# Mutating a minibinder against a pilus formation protein

The target was a pilus formation protein N-terminal domain-containing protein from Burkholderiales, possibly a single domain of it.

Target sequence: MLAFGAPAGAQVGVRNFPSDALRATMVVVQPPEIRMDGRTMRLSPGARIFGTTNTVVLSASLVGQELTVNFVADGLGHAHQVWILTPAEAAEKRPRAGDQRNWRTSADGAN

The site combined a proline-rich nonpolar patch (Pro31, Pro32, Leu43, Pro45) with a stretch from Val56 to Ala60, bordered by Gln30 and Arg48.

Starting minibinder: SMTLLEFLEFLAHELIDIVDEETFREIMRPLYRKKPDWIRRNFGDVSEEEFEEVAKEAFREVKAERAQ

A model of the two together, with the target as the first chain:
């Protein structure tokens, strides 16, 4: 049987993410310790990590894997909700924790 | 660094609303068996039996906290 690339409908449904969720490459070091874009961070107690099928994934099962995620931090800066992204979801442009400039400010008038 | 009990309580918090104690123990068994050297590096020389016993204690502590 000739295997052709993924069919056009192979993408899982694209979830809606909170508008304040940020993009990162996450590595779980040792729960609750993680890295987001190489910066040390913690998962909050009771944090939820959702896999590509939107089911809860145990953080300890992810140790050492590099994962493309959207995440929301709590008021202490701990990751509280994390979504492991499908390729379709990863295509969405979204700010990273360390990068808040996605557009030029037209108000500076120098342009 | 965190203790084994603290680590397993953290994992119990992730699953407390999803699984019961027996299912949690069933999940923790293959977690240990897949990465025993990682567990020993982070928490000391822990047997599989001890790991499961602490996991039971951790789940019960988290469940008791929520029963309040």
């Amino acid at each position: 049987m000739l295997a052709f690339g993924a069919p056009a409908g192979a993408q899982v449904g694209v979830r809606n993410f909170p508008s304040d969720a940020l993009r990162a490459t996450m590595v779980v070091v040792q729960p609750p310790e993680i890295r987001m874009d190489g910066r040390t961070m913690r998962l909050s107690p009771g944090a939820r990590i959702f896999g590509t099928t939107n089911t809860v994934v145990l953080s300890a099962s992810l140790v050492g894997q590099e994962l493309t995620v959207n995440f929301v931090a709590d008021g202490l800066g701990h990751a509280h909700q994390v979504w492991i992204l499908t390729p379709a979801e990863a295509a969405e442009k979204r700010p990273r924790a360390g990068d808040q400039r996605n557009w030029r400010t037209s108000a500076d008038g120098a342009n | 660094s965190m203790t084994l009990l603290e680590f397993l309580e953290f994992l119990a918090h992730e699953l407390i609303d999803i699984v019961d104690e027996e299912t949690f123990r069933e999940i923790m068994r293959p977690l240990y068996r897949k990465k025993p050297d990682w567990i020993r590096r982070n928490f000391g020389d822990v047997s599989e039996e001890e790991f499961e016993e602490v996991a039971k204690e951790a789940f019960r502590e988290v469940k008791a906290e929520r029963a309040q």

The binder's first helix laid Phe7, Phe10, Leu11, Glu14 and Leu15 across this site. All structures and outcomes here were computed, and remain unverified by measurement. Each design was compared with the template, the best binder up to that point.

## Ser1Gln and Glu14Arg

With Ser1Gln and Glu14Arg adopted, the target was predicted to be held far more weakly, and no reliable pose emerged. Ser1 had made no lasting contact, whereas Glu14 had hydrogen-bonded to the target's Ser59, including its backbone. Arginine cannot replace a carboxylate as an acceptor, making it the likelier cause.

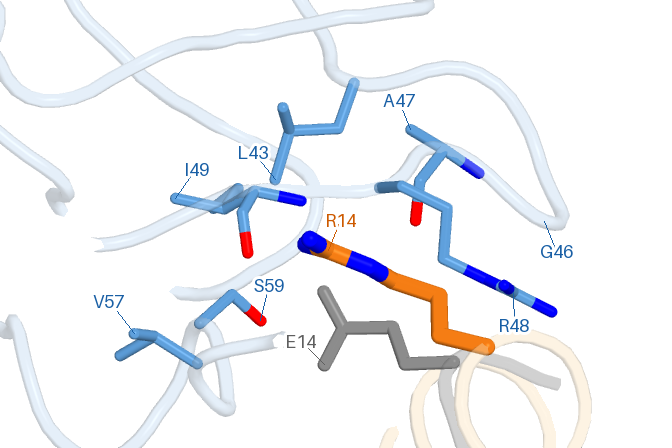
Glu14Arg overlaid on the template's pose, with the old side chain gray, the new one orange and target residues, including Arg48 and Ser59, blue. In every panel, a dashed line is a polar contact in that particular model; only those that persist from model to model count as bonds in the text.

## Glu14Asp and Phe43Trp

The Glu14Asp/Phe43Trp variant was expected to bind less tightly than the template. The shorter Asp14 still hydrogen-bonded to the target's Ser59, but no longer to its backbone. In the third helix, Trp43 only grazed the target's Gln30, against which phenylalanine had rested.

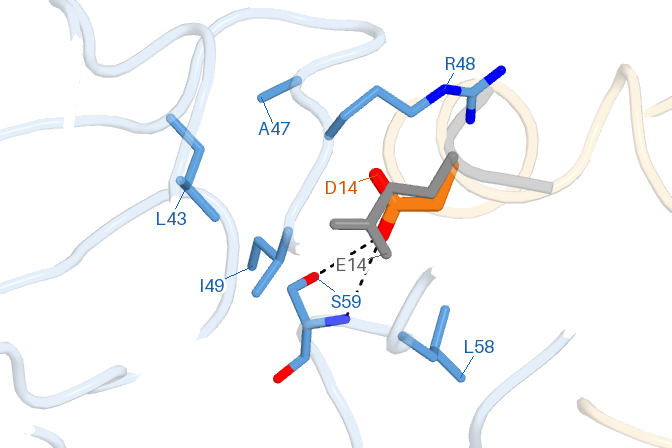
Glu14Asp beside the target's Arg48, Leu58 and Ser59.

## Glu14Gln, Leu31Phe and Lys35Glu

With Glu14Gln, Leu31Phe and Lys35Glu, the modelled interaction suffered greatly, leaving no dependable pose. The mutations neutralized the partner of the target's Ser59, enlarged a second-helix residue against its Ala60, and reversed the charge of a loop residue bonded to its Val63 backbone. Their effects could not be separated.

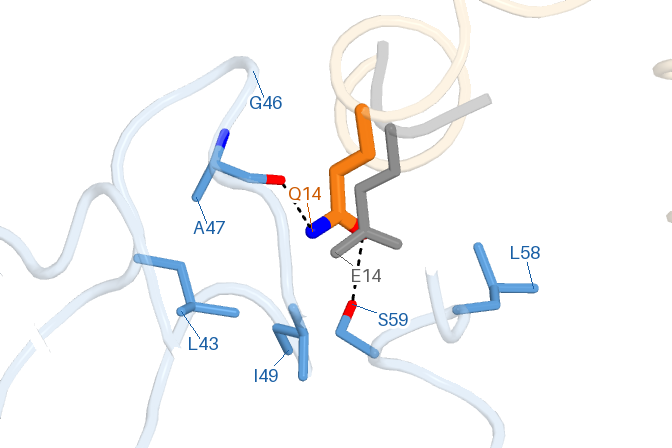
Glu14Gln near the target's Leu58 and Ser59.

## Phe7Met, Glu14Asp and Phe43Tyr

Where Phe7Met, Glu14Asp and Phe43Tyr were made, predicted affinity slipped. Asp14 kept both kinds of hydrogen bond to the target's Ser59 this time, but Met7 scarcely reached its Pro31 and Tyr43 left its Gln30. Flat rings pack well against proline, so losing Phe7 may have contributed.

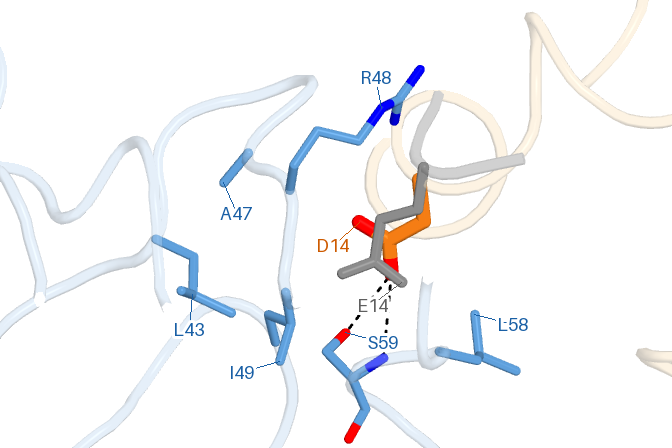
Glu14Asp with the target's Arg48, Leu58 and Ser59.

## Glu14Ala, Leu15Phe and Lys35Pro

The binder with Glu14Ala, Leu15Phe and Lys35Pro was predicted to bind far less avidly. It took a different pose, in which none of the new residues held the target. Neither alanine nor proline has a polar side chain to sustain the former hydrogen bonds.

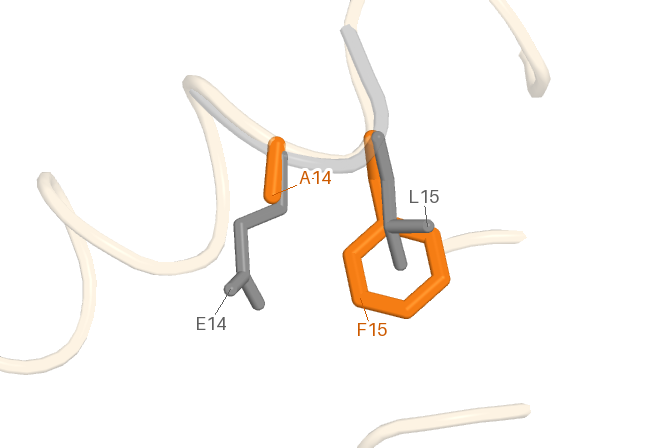
Glu14Ala and Leu15Phe, with the template overlaid on the variant's pose and no target residue near enough to draw.

## Phe10Leu and Ile18Asp

With Phe10Leu and Ile18Asp in place, the computed hold on the target was much weaker, and the pose uncertain. Phe10 had spanned the target's proline-rich patch, which leucine would probably cover less fully. In the loop after the first helix, Asp18 replaced a nonpolar partner of the target's Val56 with a short, charged one.

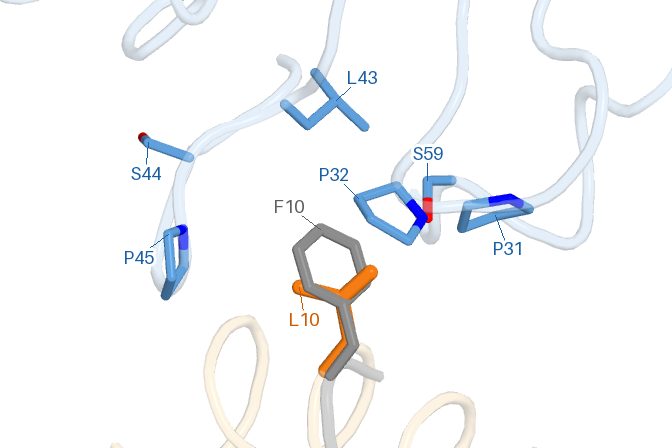
Phe10Leu overlaid on the template's pose at the target's Pro31, Pro32, Leu43 and Pro45.

## Ile18Glu and Phe43Leu

The Ile18Glu/Phe43Leu variant was expected to bind about as tightly as the template, which was kept. Glu18 still lay against the target's Val56, presumably through its methylene groups, while Leu43 only brushed its Gln30. The target's Arg48 gained a hydrogen bond from the binder's His13 backbone, but also a like-charged neighbour in the binder's Arg66.

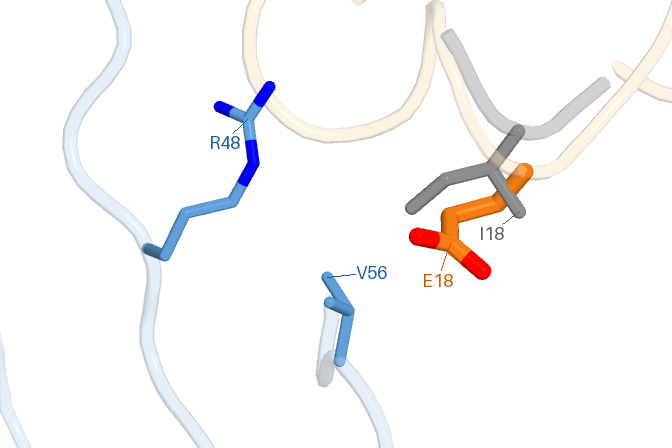
Ile18Glu beside the target's Arg48 and Val56.

## Met28Lys and Phe43Gln

With Met28Lys and Phe43Gln, the predicted interaction suffered badly, and the binder could not be placed with confidence. Met28 had only skimmed the target's Leu58, and Phe43 had rested on its Gln30. Making both polar may have disturbed packing among the binder's own helices.

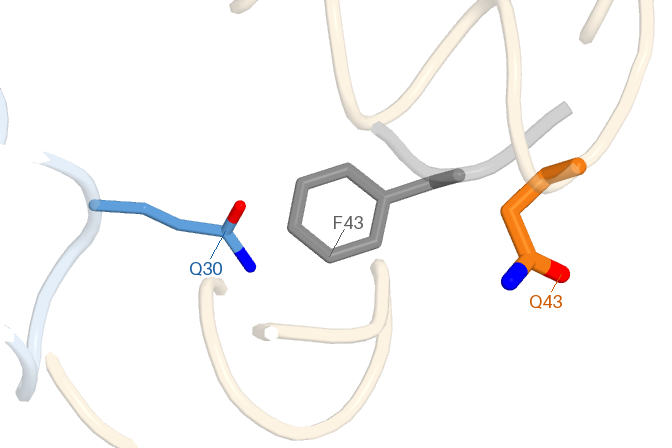
Phe43Gln overlaid on the template's pose beside the target's Gln30.

## Ile18Leu and Lys35Gln

Where Ile18Leu and Lys35Gln were made, predicted affinity climbed, and this design became the template. Leu18, branching farther from the backbone than isoleucine, kept the target's Val56 and also reached its Arg48. Gln35 hydrogen-bonded to the target's backbone at Ala60 instead of Val63. Together these apparently outweighed a lost salt bridge between the binder's Asp17 and the target's Arg48.

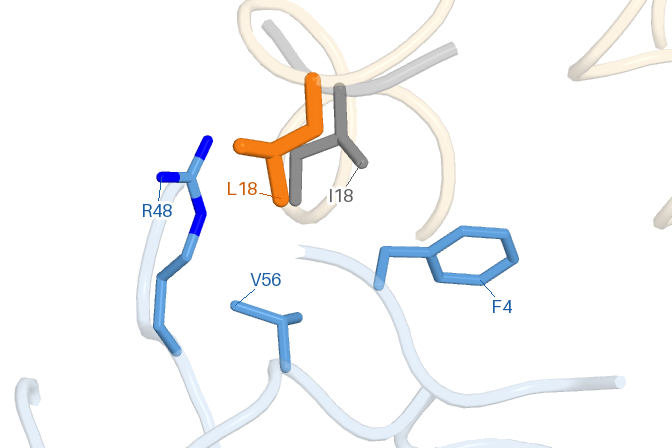
Ile18Leu among the target's Phe4, Arg48 and Val56.

## Leu11Ala and Leu15Phe

The binder with Leu11Ala and Leu15Phe was predicted to bind about as avidly as the template, and was not retained. Ala11 lost the target's Ala60 and nearly lost its Leu58. Phe15 kept that leucine and exchanged the target's Phe4 for Val56, while the binder's Met28 also settled against it. Added bulk may have offset the truncation.

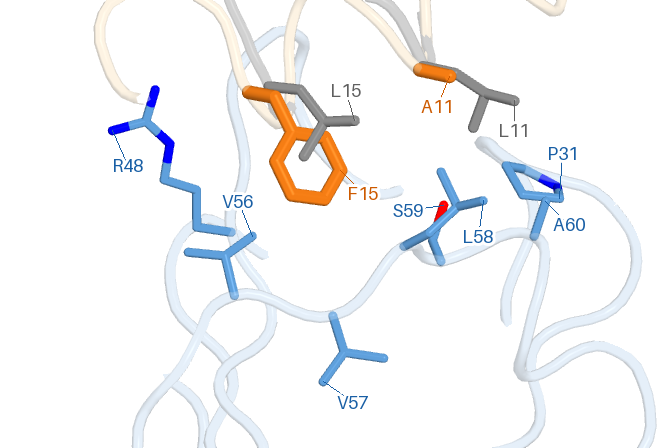
Leu15Phe and Leu11Ala along the target's Val56, Leu58 and Ala60.

## Leu31Phe and Phe43Leu

With Leu31Phe and Phe43Leu adopted, the model indicated a far weaker hold. Phe31 kept the target's Ala60 but lost its Leu58, while position 43 remained marginal. Since Phe43Leu had been tolerated in an earlier design, suspicion fell on the ring at 31.

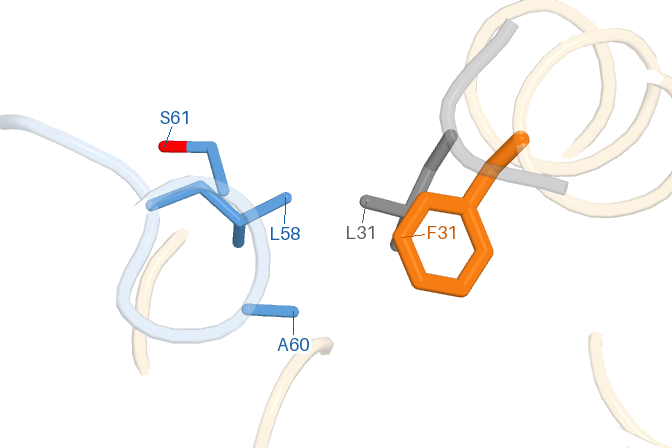
Leu31Phe near the target's Leu58 and Ala60.

## Leu15Glu and Ile27Val

The Leu15Glu/Ile27Val variant was expected to bind far less tightly. Both positions lost contact with the target's Phe4, and Glu15 set a charge against its nonpolar Leu58. Shielding a carboxylate from water there was probably costly.

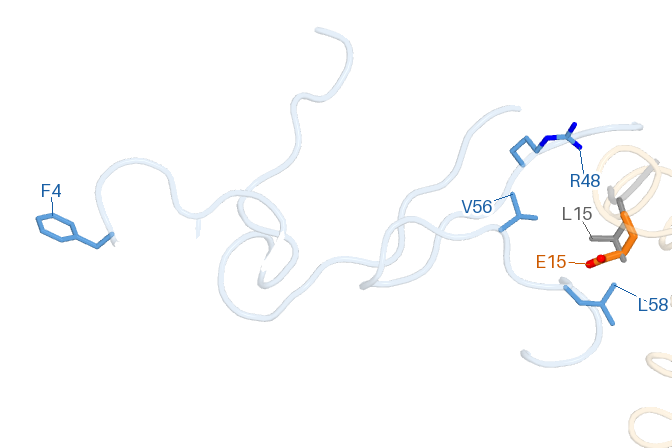
Leu15Glu among the target's Phe4, Val56 and Leu58.

## Leu31Phe and Lys34Arg

With Leu31Phe and Lys34Arg, the computed interaction suffered severely. Position 34, in the second helix, made no lasting contact with either side chain, whereas Phe31 again lost the target's Leu58. The repetition suggested that a rigid ring fitted this spot poorly.

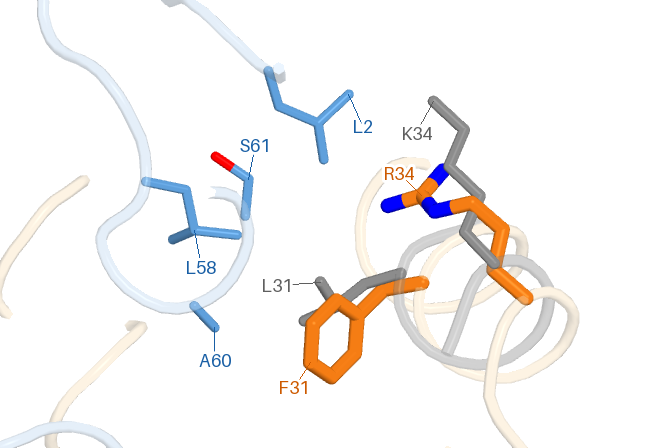
Leu31Phe and Lys34Arg, with the target's Leu2, Leu58 and Ala60.

## Lys34Asn and Asn42Arg

Where Lys34Asn and Asn42Arg were made, predicted affinity rose, and both passed into the template. Asn34 stayed clear of the target. In the third helix, Asn42 had merely leaned on the target's Gln30, while the longer Arg42 also hydrogen-bonded to it and to the Pro31 backbone. Arginine's reach and donor groups offered the likelier explanation.

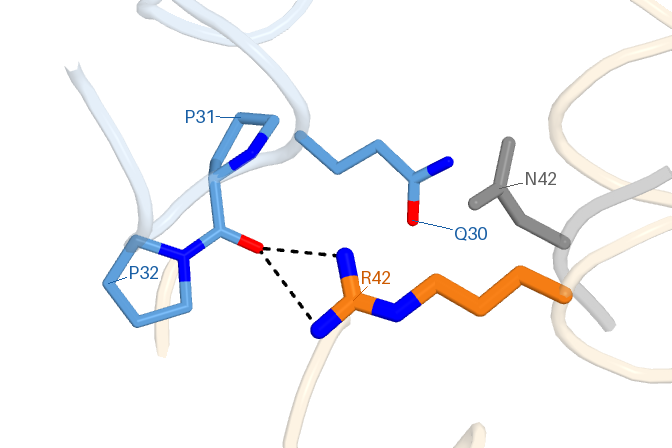
Asn42Arg beside the target's Gln30, Pro31 and Pro32.

## His13Tyr, Leu15Phe and Leu18Tyr

The binder with His13Tyr, Leu15Phe and Leu18Tyr was predicted to bind much less avidly. Tyr18 and the Tyr13 backbone hydrogen-bonded to the target's Arg48, and the binder's Asp17 regained its salt bridge. However, positions 15 and 18 both lost the target's Phe4, and the binder's Arg66 approached the like-charged Arg48. The added polar bonds apparently did not compensate.

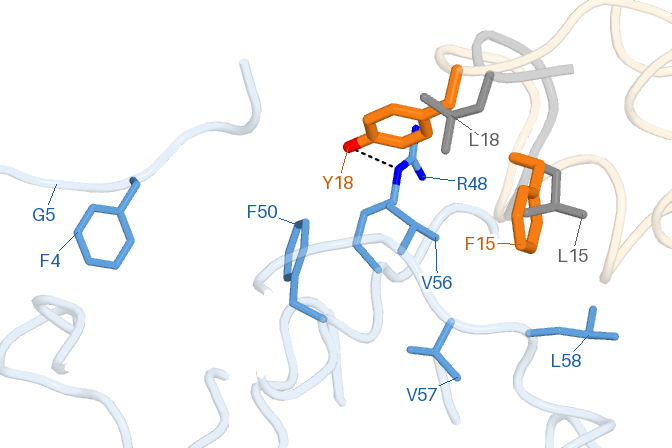
Leu18Tyr and Leu15Phe near the target's Phe4, Arg48, Val56 and Leu58.

## Leu18Val and Gln35Glu

With Leu18Val and Gln35Glu adopted, the expected hold was far weaker. The shorter Val18 lost the target's Phe4 and Arg48 and hardly reached its Val56. Glu35, lacking the amide donor of glutamine, gave up the bond to the target's Ala60 backbone.

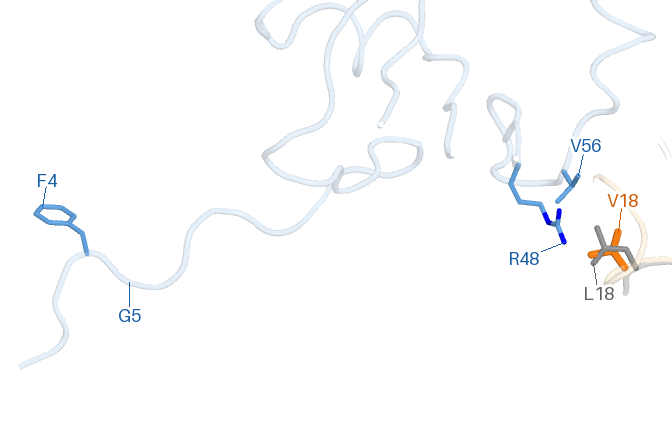
Leu18Val with the target's Phe4, Arg48 and Val56.

## Leu11Val, Trp38Leu and Arg42Val

The Leu11Val/Trp38Leu/Arg42Val variant was predicted to bind much less tightly. Val11 kept the target's Leu58 but lost its Pro31 and Ala60. In the third helix, Leu38 left the target's Gln30, and Val42 touched it but could form no side-chain hydrogen bonds. Any of these losses may have contributed.

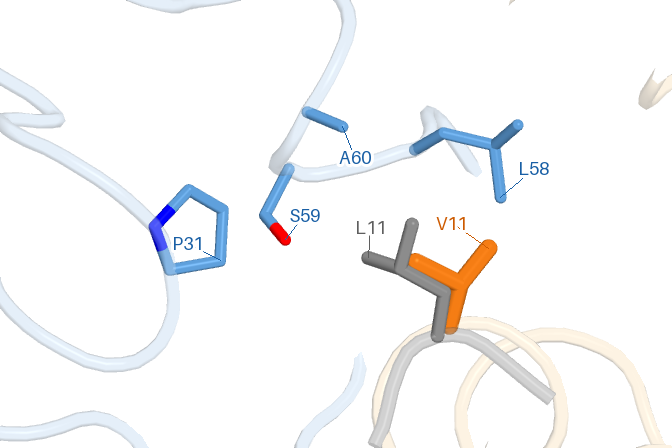
Leu11Val near the target's Pro31, Leu58 and Ala60.

## His13Gln, Asp37Glu and Trp38Met

With His13Gln, Asp37Glu and Trp38Met, the modelled interaction benefited, and all three were retained. Gln13, like histidine, only skimmed the site, and neither Glu37 nor Met38 held the target. The binder's Phe10 gained the target's Ser44, while its Arg42 lost the hydrogen bond to Gln30. These contacts did not explain the gain.

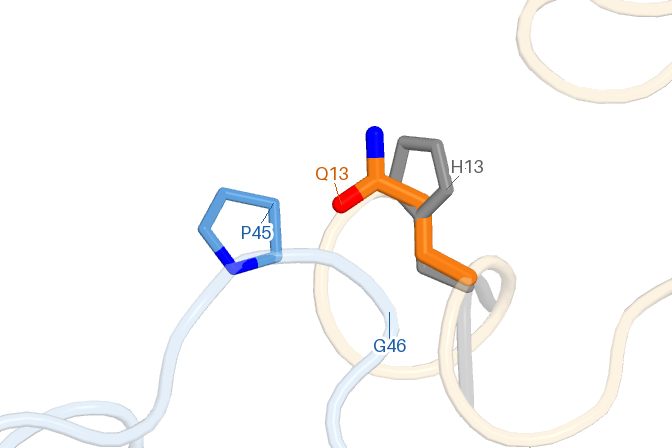
His13Gln beside the target's Pro45 and Gly46.

## What the predictions favored

The best design carried His13Gln, Ile18Leu, Lys34Asn, Lys35Gln, Asp37Glu, Trp38Met and Asn42Arg. It was predicted to bind far better than the starting binder, with a confidently modelled interface.

Final sequence: SMTLLEFLEFLAQELIDLVDEETFREIMRPLYRNQPEMIRRRFGDVSEEEFEEVAKEAFREVKAERAQ

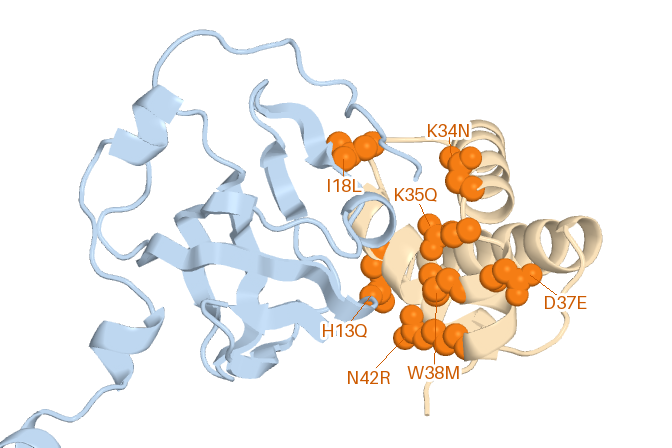
The final complex, with the target pale blue, the binder pale orange and side chains that differ from the start as orange spheres.

Although no mutation was tested alone, the predictions favored aromatic rings at binder positions 7 and 10 over the target's prolines, and glutamate at 14 to accept hydrogen bonds from its Ser59. Leucines at 11, 15, 18 and 31 suited the target's surface from Val56 to Ala60, although alanine at 11 was tolerated alongside phenylalanine at 15. Arginine at 42 supplied a long donor reaching the target's Pro31 backbone.

The predictions disfavored designs that replaced Glu14, put a ring at 31, placed an acid at 15 or 35, or shortened 18 to valine or aspartate. Restoring the salt bridge to the target's Arg48 rescued no design, so close nonpolar packing around the Ser59 hydrogen bonds appeared to be the better priority.